Interviewer: What is the target?

Designer: It is the quinol monooxygenase YgiN from the Rhizobium/Agrobacterium group, or possibly one domain of it. The binder is an 88-residue miniprotein.

Interviewer: These are the starting sequences.

Target: MSRPYKFIITIELRLETRDEILARAPEVQAATRAEPGCLAYDFFTCTNDPDRLVFVESWKDEAAHAFHMEQDHTKRFIAFHEQFHRSLTFETINAEA

Binder: ETFRLRIERNPDGTVTITVSGMSPDRFRESLRNLPPEDRREFERLARKLVARRDANDSSIRIDVDSDVTEEELRRFLRLLFKIFFFAP

Predicted complex (target, then binder):
Amino acid sequence: MSRPYKFIITIELRLETRDEILARAPEVQAATRAEPGCLAYDFFTCTNDPDRLVFVESWKDEAAHAFHMEQDHTKRFIAFHEQFHRSLTFETINAEA
Amino acid sequence: ETFRLRIERNPDGTVTITVSGMSPDRFRESLRNLPPEDRREFERLARKLVARRDANDSSIRIDVDSDVTEEELRRFLRLLFKIFFFAP
Repeated sequence: MSRPYKFIITIELRLETRDEILARAPEVQAATRAEPGCLAYDFFTCTNDPDRLVFVESWKDEAAHAFHMEQDHTKRFIAFHEQFHRSLTFETINAEA
Repeated sequence: ETFRLRIERNPDGTVTITVSGMSPDRFRESLRNLPPEDRREFERLARKLVARRDANDSSIRIDVDSDVTEEELRRFLRLLFKIFFFAP
């Protein structure tokens, strides 16, 4: 049995593009949460750092996340925001559930 | 146990990738578990892209040359992400 996969992704922006990214967030969240394996897909901002965004994602299994990465809404959103990164930190969480 | 992958774009155009929470042995085991096509592509990209690499008990640092295309970097990072999924 596959364990749920949970990811925390922290992005630090090199340009002041936070609002442009967040304006796109509602539509990509709705489409992603409708995918059959998405357990959570949430965006967060840092209260004292406008250039730091945090994404918390939870997927039923690896296949569900792979499916997500092939969707047009995912590809378009990533292609948009990746050009503004200074850094990206991806963390997996191995939680007993 | 938490694995961390950090990708940092440096001012000189190079990219620093840090893998933390995974030993070199565990990383090699995950690499062996990739489908053969993905493993070959990872190894091909690593030879082309990696300028320097350092490792210790808890982390692996990979420095990527500044003349790498965004598409090549994206492919390399996707394969690194798969390595985390196949970690035991």

Where do they meet?

Designer: The binder's first strand pairs with the target strand running from R86 to T92. The binder's third helix lies against a neighboring patch that includes target Y5, F7, H65 and F90. All structures and outcomes here come from computer predictions evaluated at the interface, and none is measured.

Interviewer: What happens with T2Q, R6F and R9S together, that is, binder T2→Q, R6→F and R9→S?

Designer: The variant is predicted to bind far worse than the starting design. Binder T2, in a loop, only grazes the target. On the first strand, R6 forms a salt bridge with target E12 and a hydrogen bond to T89, while R9 pairs through its backbone with R86. Phenylalanine cannot make those polar side-chain contacts, but with no reliable placement for the variant, no single edit can be blamed.

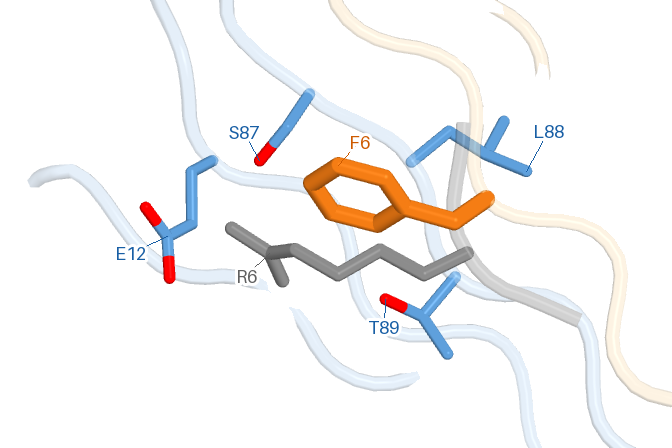
Binder R6→F near target E12, S87, L88 and T89, with the old side chain gray, the new one orange and target residues blue. Throughout, dashed lines are the polar contacts of just the one model drawn; the text goes by what most predictions agree on, which may be fewer bonds.

Interviewer: And E8→Y, R9→E and F81→Y?

Designer: The modelled interaction gets weaker. In the starting design, binder E8 rests against target S87, and F81, on the third helix, against H65 and F90. The edits reverse a charge on the strand and add a hydroxyl to the helix face, but the resulting pose is too uncertain to show what matters.

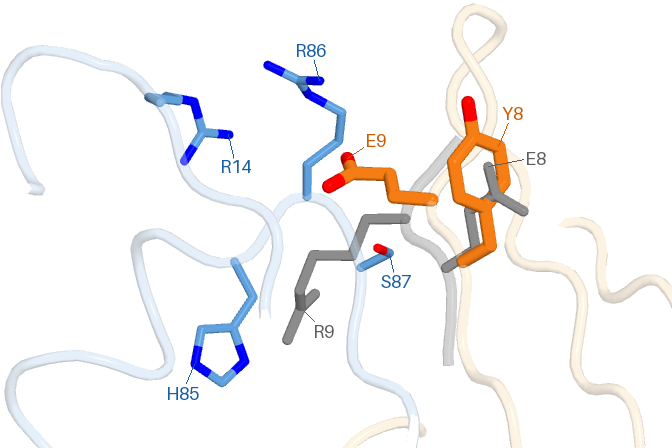
Binder R9→E and E8→Y beside target R14, H85, R86 and S87.

Interviewer: How about L5→Y, R9→S and F85→L?

Designer: That combination is disfavored by the calculation. Binder L5 pairs with the backbone of target F90 and packs against that residue, while F85, on the third helix, touches Y5, F7, E62 and H65. Tyrosine might crowd the strand pairing, though without a trustworthy pose that is a guess.

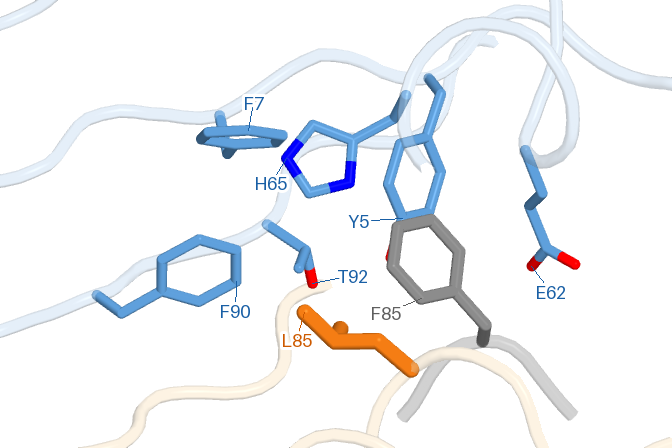
Binder F85→L among target Y5, F7, E62, H65, F90 and T92.

Interviewer: What does F81→H do alone?

Designer: Predicted binding is about the same. Histidine keeps the contact with target F90, gives up H65 and makes a hydrogen bond to Y5. The polar contact may offset the lost packing. The starting design remains the best design so far.

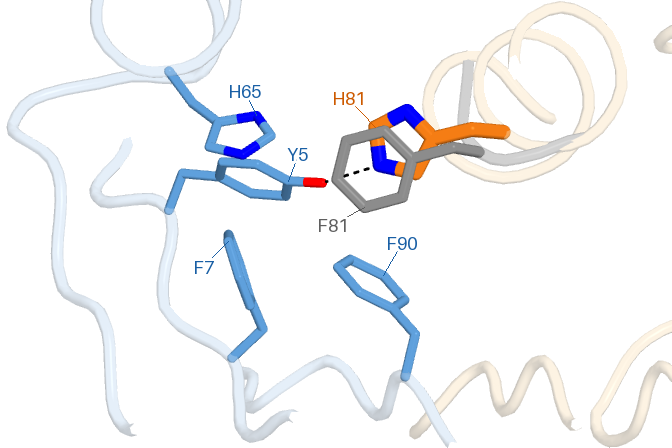
Binder F81→H with target Y5, F7, H65 and F90.

Interviewer: What about I7→V, on the first strand?

Designer: The calculation sees little difference. Either residue makes a backbone hydrogen bond with target L88, and both are beta-branched and well suited to strands. The edit is not kept.

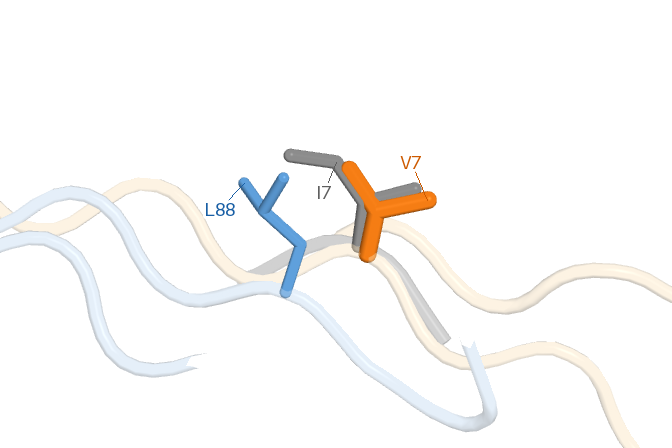
Binder I7→V next to target L88.

Interviewer: Suppose R4→E, R6→H and R9→E come together.

Designer: The variant is predicted to bind much more weakly, and its placement is unreliable. Binder R4 originally lies against target T89 and forms a salt bridge with E91. The edits remove that arginine and the one paired with E12, and add acidic side chains to the strand. Repulsion is plausible, but the effects cannot be separated.

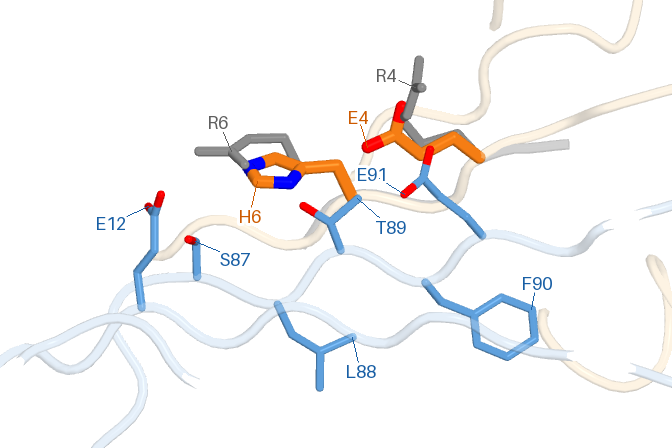
Binder R4→E and R6→H, with the variant laid onto the earlier design's pose, near target E12, S87, L88, T89, F90 and E91.

Interviewer: How does F85→V fare?

Designer: The modelled interaction gets stronger. Valine keeps target Y5 and H65, lets go of F7 and E62, and reaches F90. Elsewhere, binder R78 gains a salt bridge with target E82, although binder R9 now sits near the like-charged R14. A compact hydrophobic side chain may let the helix settle better. This variant becomes the best design so far.

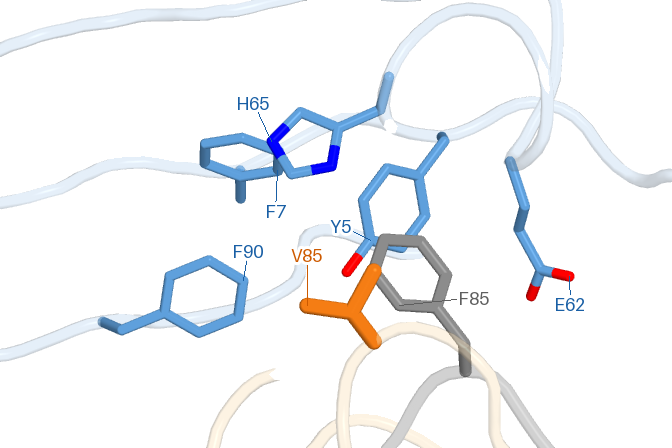
Binder F85→V among target Y5, F7, E62, H65 and F90.

Interviewer: On that background, what comes of R9→W?

Designer: There is no clear change in predicted binding. Tryptophan removes the positive charge near target R14, keeps the backbone bond to R86, and spreads over H85, S87 and L88. However, binder R78 loses its salt bridge and V85 loses contact with target H65. Gains and losses may cancel, and the edit is set aside.

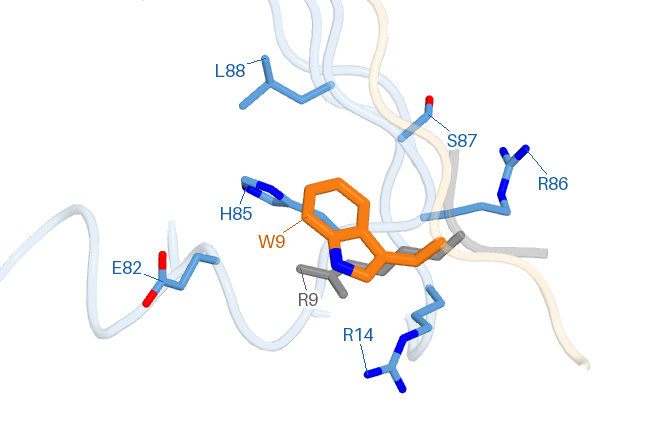
Binder R9→W near target R14, E82, H85, R86, S87 and L88.

Interviewer: And F86→R, on the third helix?

Designer: It is computed to be roughly neutral. Binder F86 lies against target E62 and A66, and arginine trades that packing for a salt bridge with E62. Binder F84 picks up target T92, while R74 and R78 lose contacts with E82, and V85 with H65. The new charge pair seems only to compensate, so the edit is not adopted.

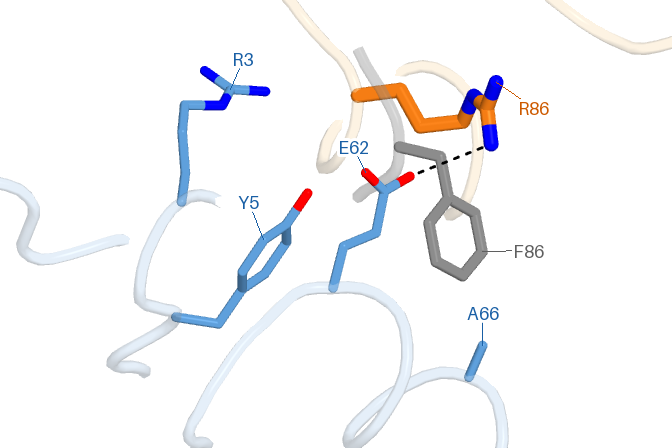
Binder F86→R with target R3, Y5, E62 and A66.

Interviewer: What if I7→V and R9→W are combined with F84→V?

Designer: That variant is predicted to bind far more tightly. Binder V7 keeps its backbone bond with target L88, and W9 again covers H85, S87 and L88. On the helix, F84 has no consistent contact by this stage, and valine only brushes T92. Around it, binder F81 and V85 gain target F7, and F86 takes up Y5 as V85 leaves it. Binder R74 and R78 lose contacts with E82.

Removing a bulky ring may let the helix repack, but F84→V is never tested alone, so the credit belongs to the combination. All three edits enter the best design so far.

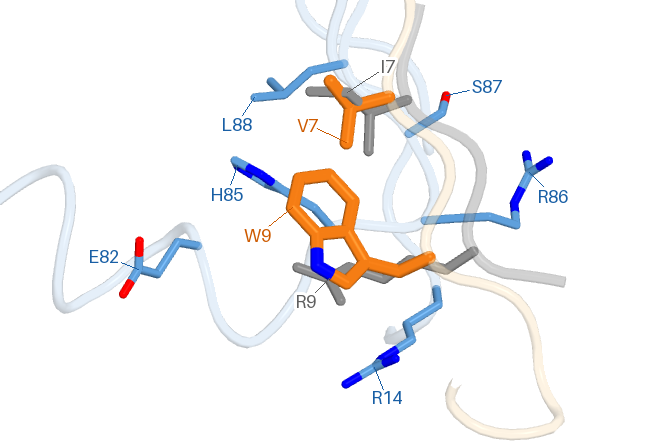
Binder R9→W and I7→V alongside target R14, E82, H85, R86, S87 and L88.

Interviewer: Does D65→P change anything?

Designer: The modelled interaction is essentially unchanged. This binder loop position makes no lasting contact with the target as either residue. Any stiffening by proline brings no evident benefit, and aspartate stays.

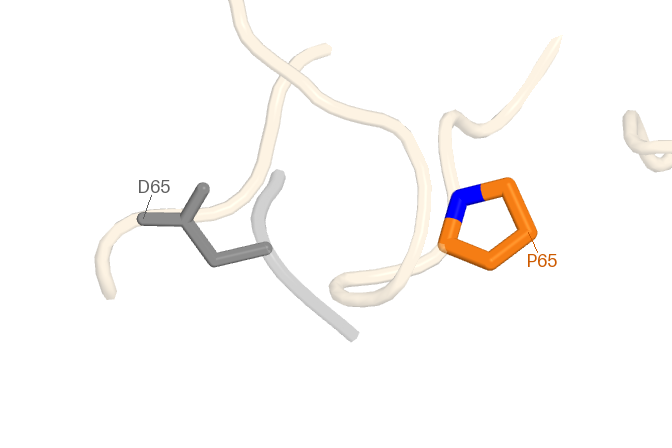
Binder D65→P, with the old binder laid onto the new pose and no target residue close enough to draw.

Interviewer: What about R6→H by itself?

Designer: It is favored by the calculation. Histidine gives up the salt bridge with target E12 but keeps a hydrogen bond to T89, and binder W9 now also packs against R86. A shorter polar side chain may fit the paired strands better, as exposed salt bridges often contribute little. The edit joins the best design so far, even though it also appears in an earlier, strongly disfavored combination.

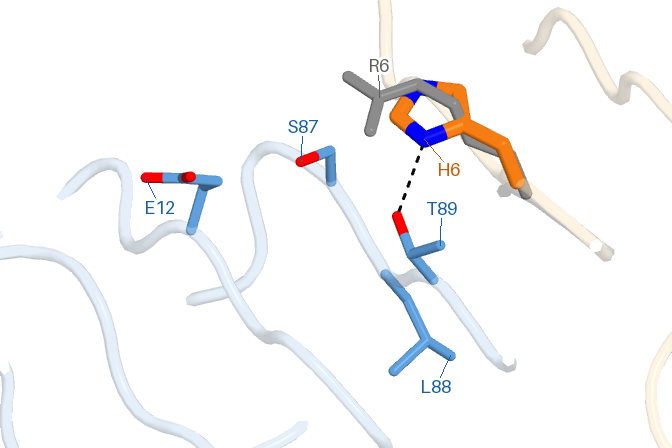
Binder R6→H near target E12, S87, L88 and T89.

Interviewer: What is the effect of F81→R?

Designer: The variant is predicted to bind worse. Binder F81 now nestles against target F7, H65 and F90, and arginine retains only F90. A flexible, charged side chain probably suits this aromatic patch less well than a ring does, which also fits the earlier tolerance of histidine.

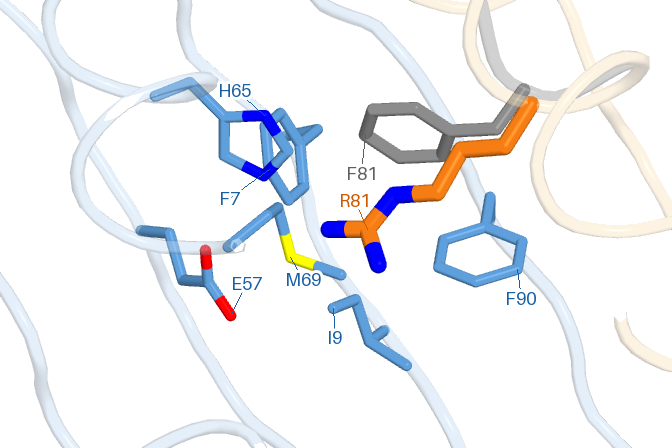
Binder F81→R among target F7, I9, E57, H65, M69 and F90.

Interviewer: And F81→P?

Designer: Here the modelled interaction gets much weaker. Proline also keeps only target F90, and the surrounding contacts shift. Binder V85 leaves F7 and T92 for Y5, F86 loses Y5, and F3 gains packing on F90 and T92. Proline lacks both the aromatic ring and the backbone NH that supports a helix, so it may distort this face. F81 stays.

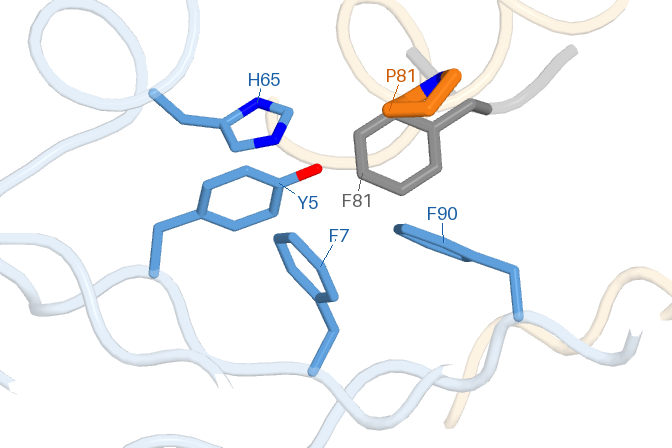
Binder F81→P with target Y5, F7, H65 and F90.

Interviewer: How do E8→L, W9→K and F86→R do as a set?

Designer: They are computed to be unfavorable. Binder position 8 only skims target R86 and S87 either way. Lysine at 9 keeps the backbone pairing and H85, and bonds to the backbone of E82, but loses tryptophan's packing on R86, S87 and L88. Arginine at 86 forms a salt bridge with E62 while giving up Y5 and H65. Binder V7 gains packing on L88, and F81 and V85 on Y5. The loss of aromatic surface may outweigh these gains, though no edit is isolated.

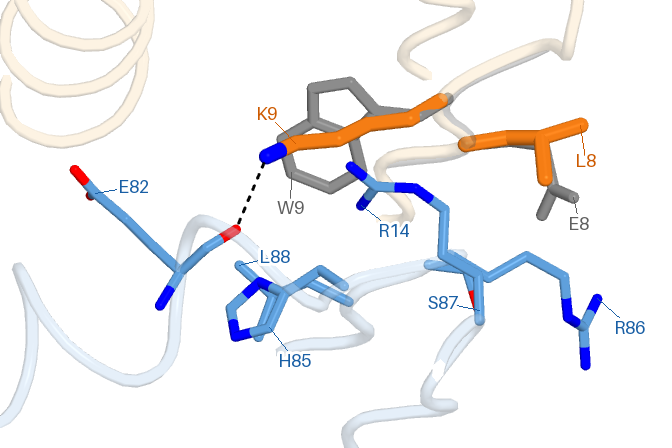
Binder W9→K and E8→L near target R14, E82, H85, R86, S87 and L88.

Interviewer: What happens with F86→H?

Designer: Predicted binding is far worse. Binder F86 packs against target Y5, E62 and H65, whereas histidine touches E62 and A66, hydrogen-bonds to H65 and loses Y5. Binder F81 trades F7 for M69, W9 loses L88, and R74 loses its salt bridge with E82. Histidine may unsettle the wider interface. Arginine is tolerated here on an earlier background, before F86 reaches Y5, so the preference probably depends on the surrounding packing.

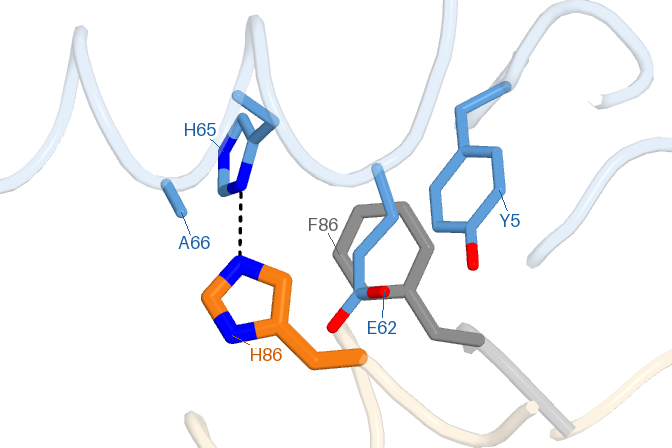
Binder F86→H beside target Y5, E62, H65 and A66.

Interviewer: What about R28→N, in the first helix?

Designer: The calculation has no real preference. Neither side chain makes a steady contact with the target, so removing this binder charge appears to matter little. It is not carried forward.

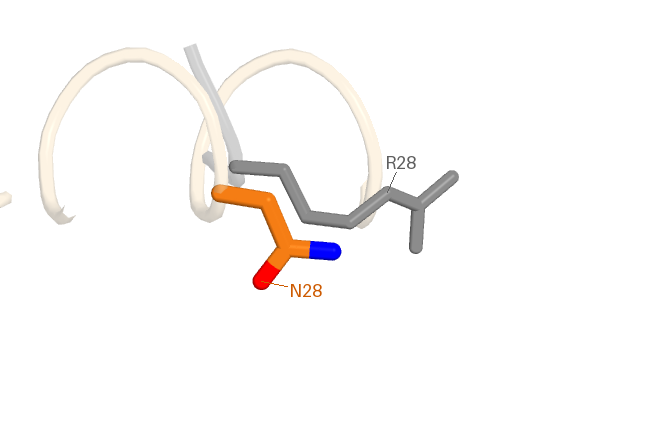
Binder R28→N, with no target residue near enough to draw.

Interviewer: And I62→F, on the fourth strand?

Designer: The variant is predicted to bind about as well as the best design so far. This binder position does not engage the target before or after, so the ring adds no interface packing. Isoleucine remains.

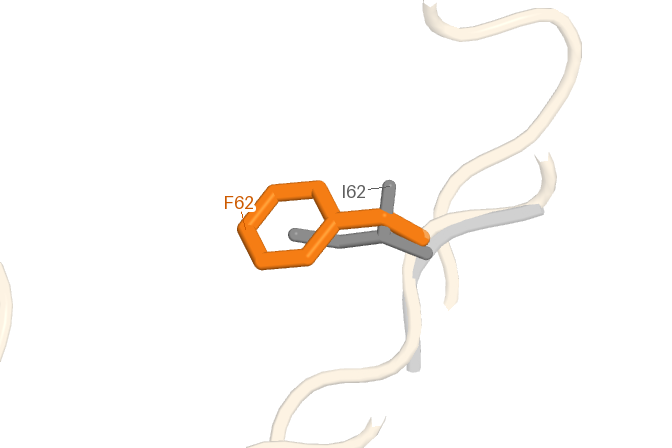
Binder I62→F, with no target residue within drawing range.

Interviewer: What does E71→A do?

Designer: The modelled interaction holds about level. Position 71 is on the binder's third helix but has no consistent target contact as either residue. Nearby R74 gains packing and a hydrogen bond to the backbone of target E82, without a clear benefit, so the edit is left out.

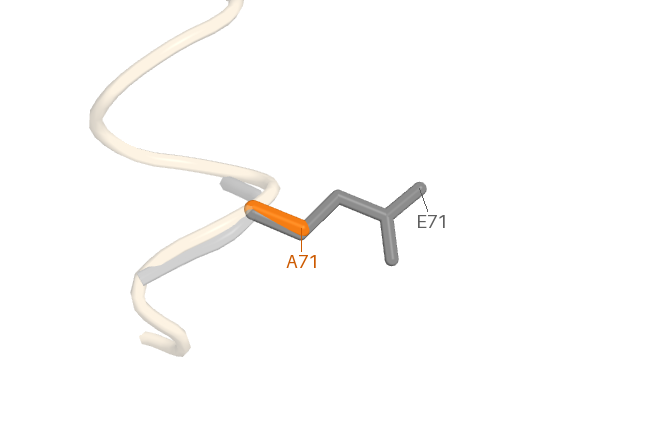
Binder E71→A, with no target residue close enough to be shown.

Interviewer: Which design comes out best overall?

Designer: The one carrying R6→H, I7→V, R9→W, F84→V and F85→V. It is predicted to bind far better than the starting design, and its interface is modelled with confidence.

Its sequence is: ETFRLHVEWNPDGTVTITVSGMSPDRFRESLRNLPPEDRREFERLARKLVARRDANDSSIRIDVDSDVTEEELRRFLRLLFKIVVFAP

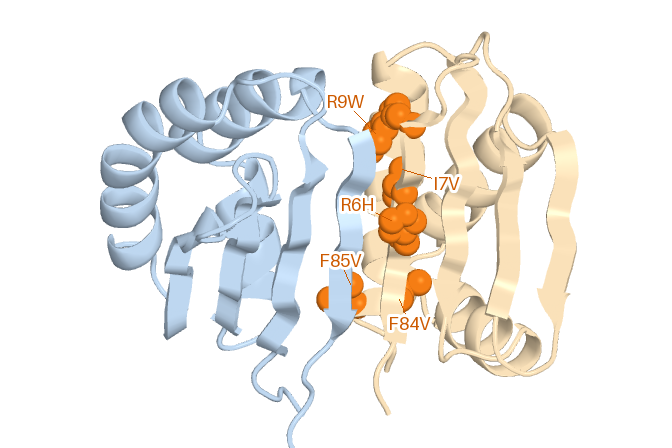
The whole final complex, with the target pale blue, the binder pale orange and side chains that differ from the start as orange spheres.

Interviewer: So what does this target want from a binder?

Designer: The predictions favor a strand whose backbone, at binder positions 3, 5, 7 and 9, pairs with target T92, F90, L88 and R86. Along it, they favor hydrophobic L5 against F90 and a compact hydrogen-bonding residue at 6 facing T89. Tryptophan at 9 covers target H85 through L88, though its advantage appears only in combination.

On the helix, they favor an aromatic ring at 81 against target F7, H65 and F90, a small hydrophobic residue at 85, and phenylalanine at 86 against Y5, E62 and H65. Valine at 84 belongs to the favored combination, and binder R74 adds a salt bridge with E82.

They argue against arginine or proline at 81, histidine at 86, and replacing several of the strand's arginines at once. Edits away from the contact surface make little computed difference, and a new salt bridge or hydrogen bond is no sure gain when it costs packing.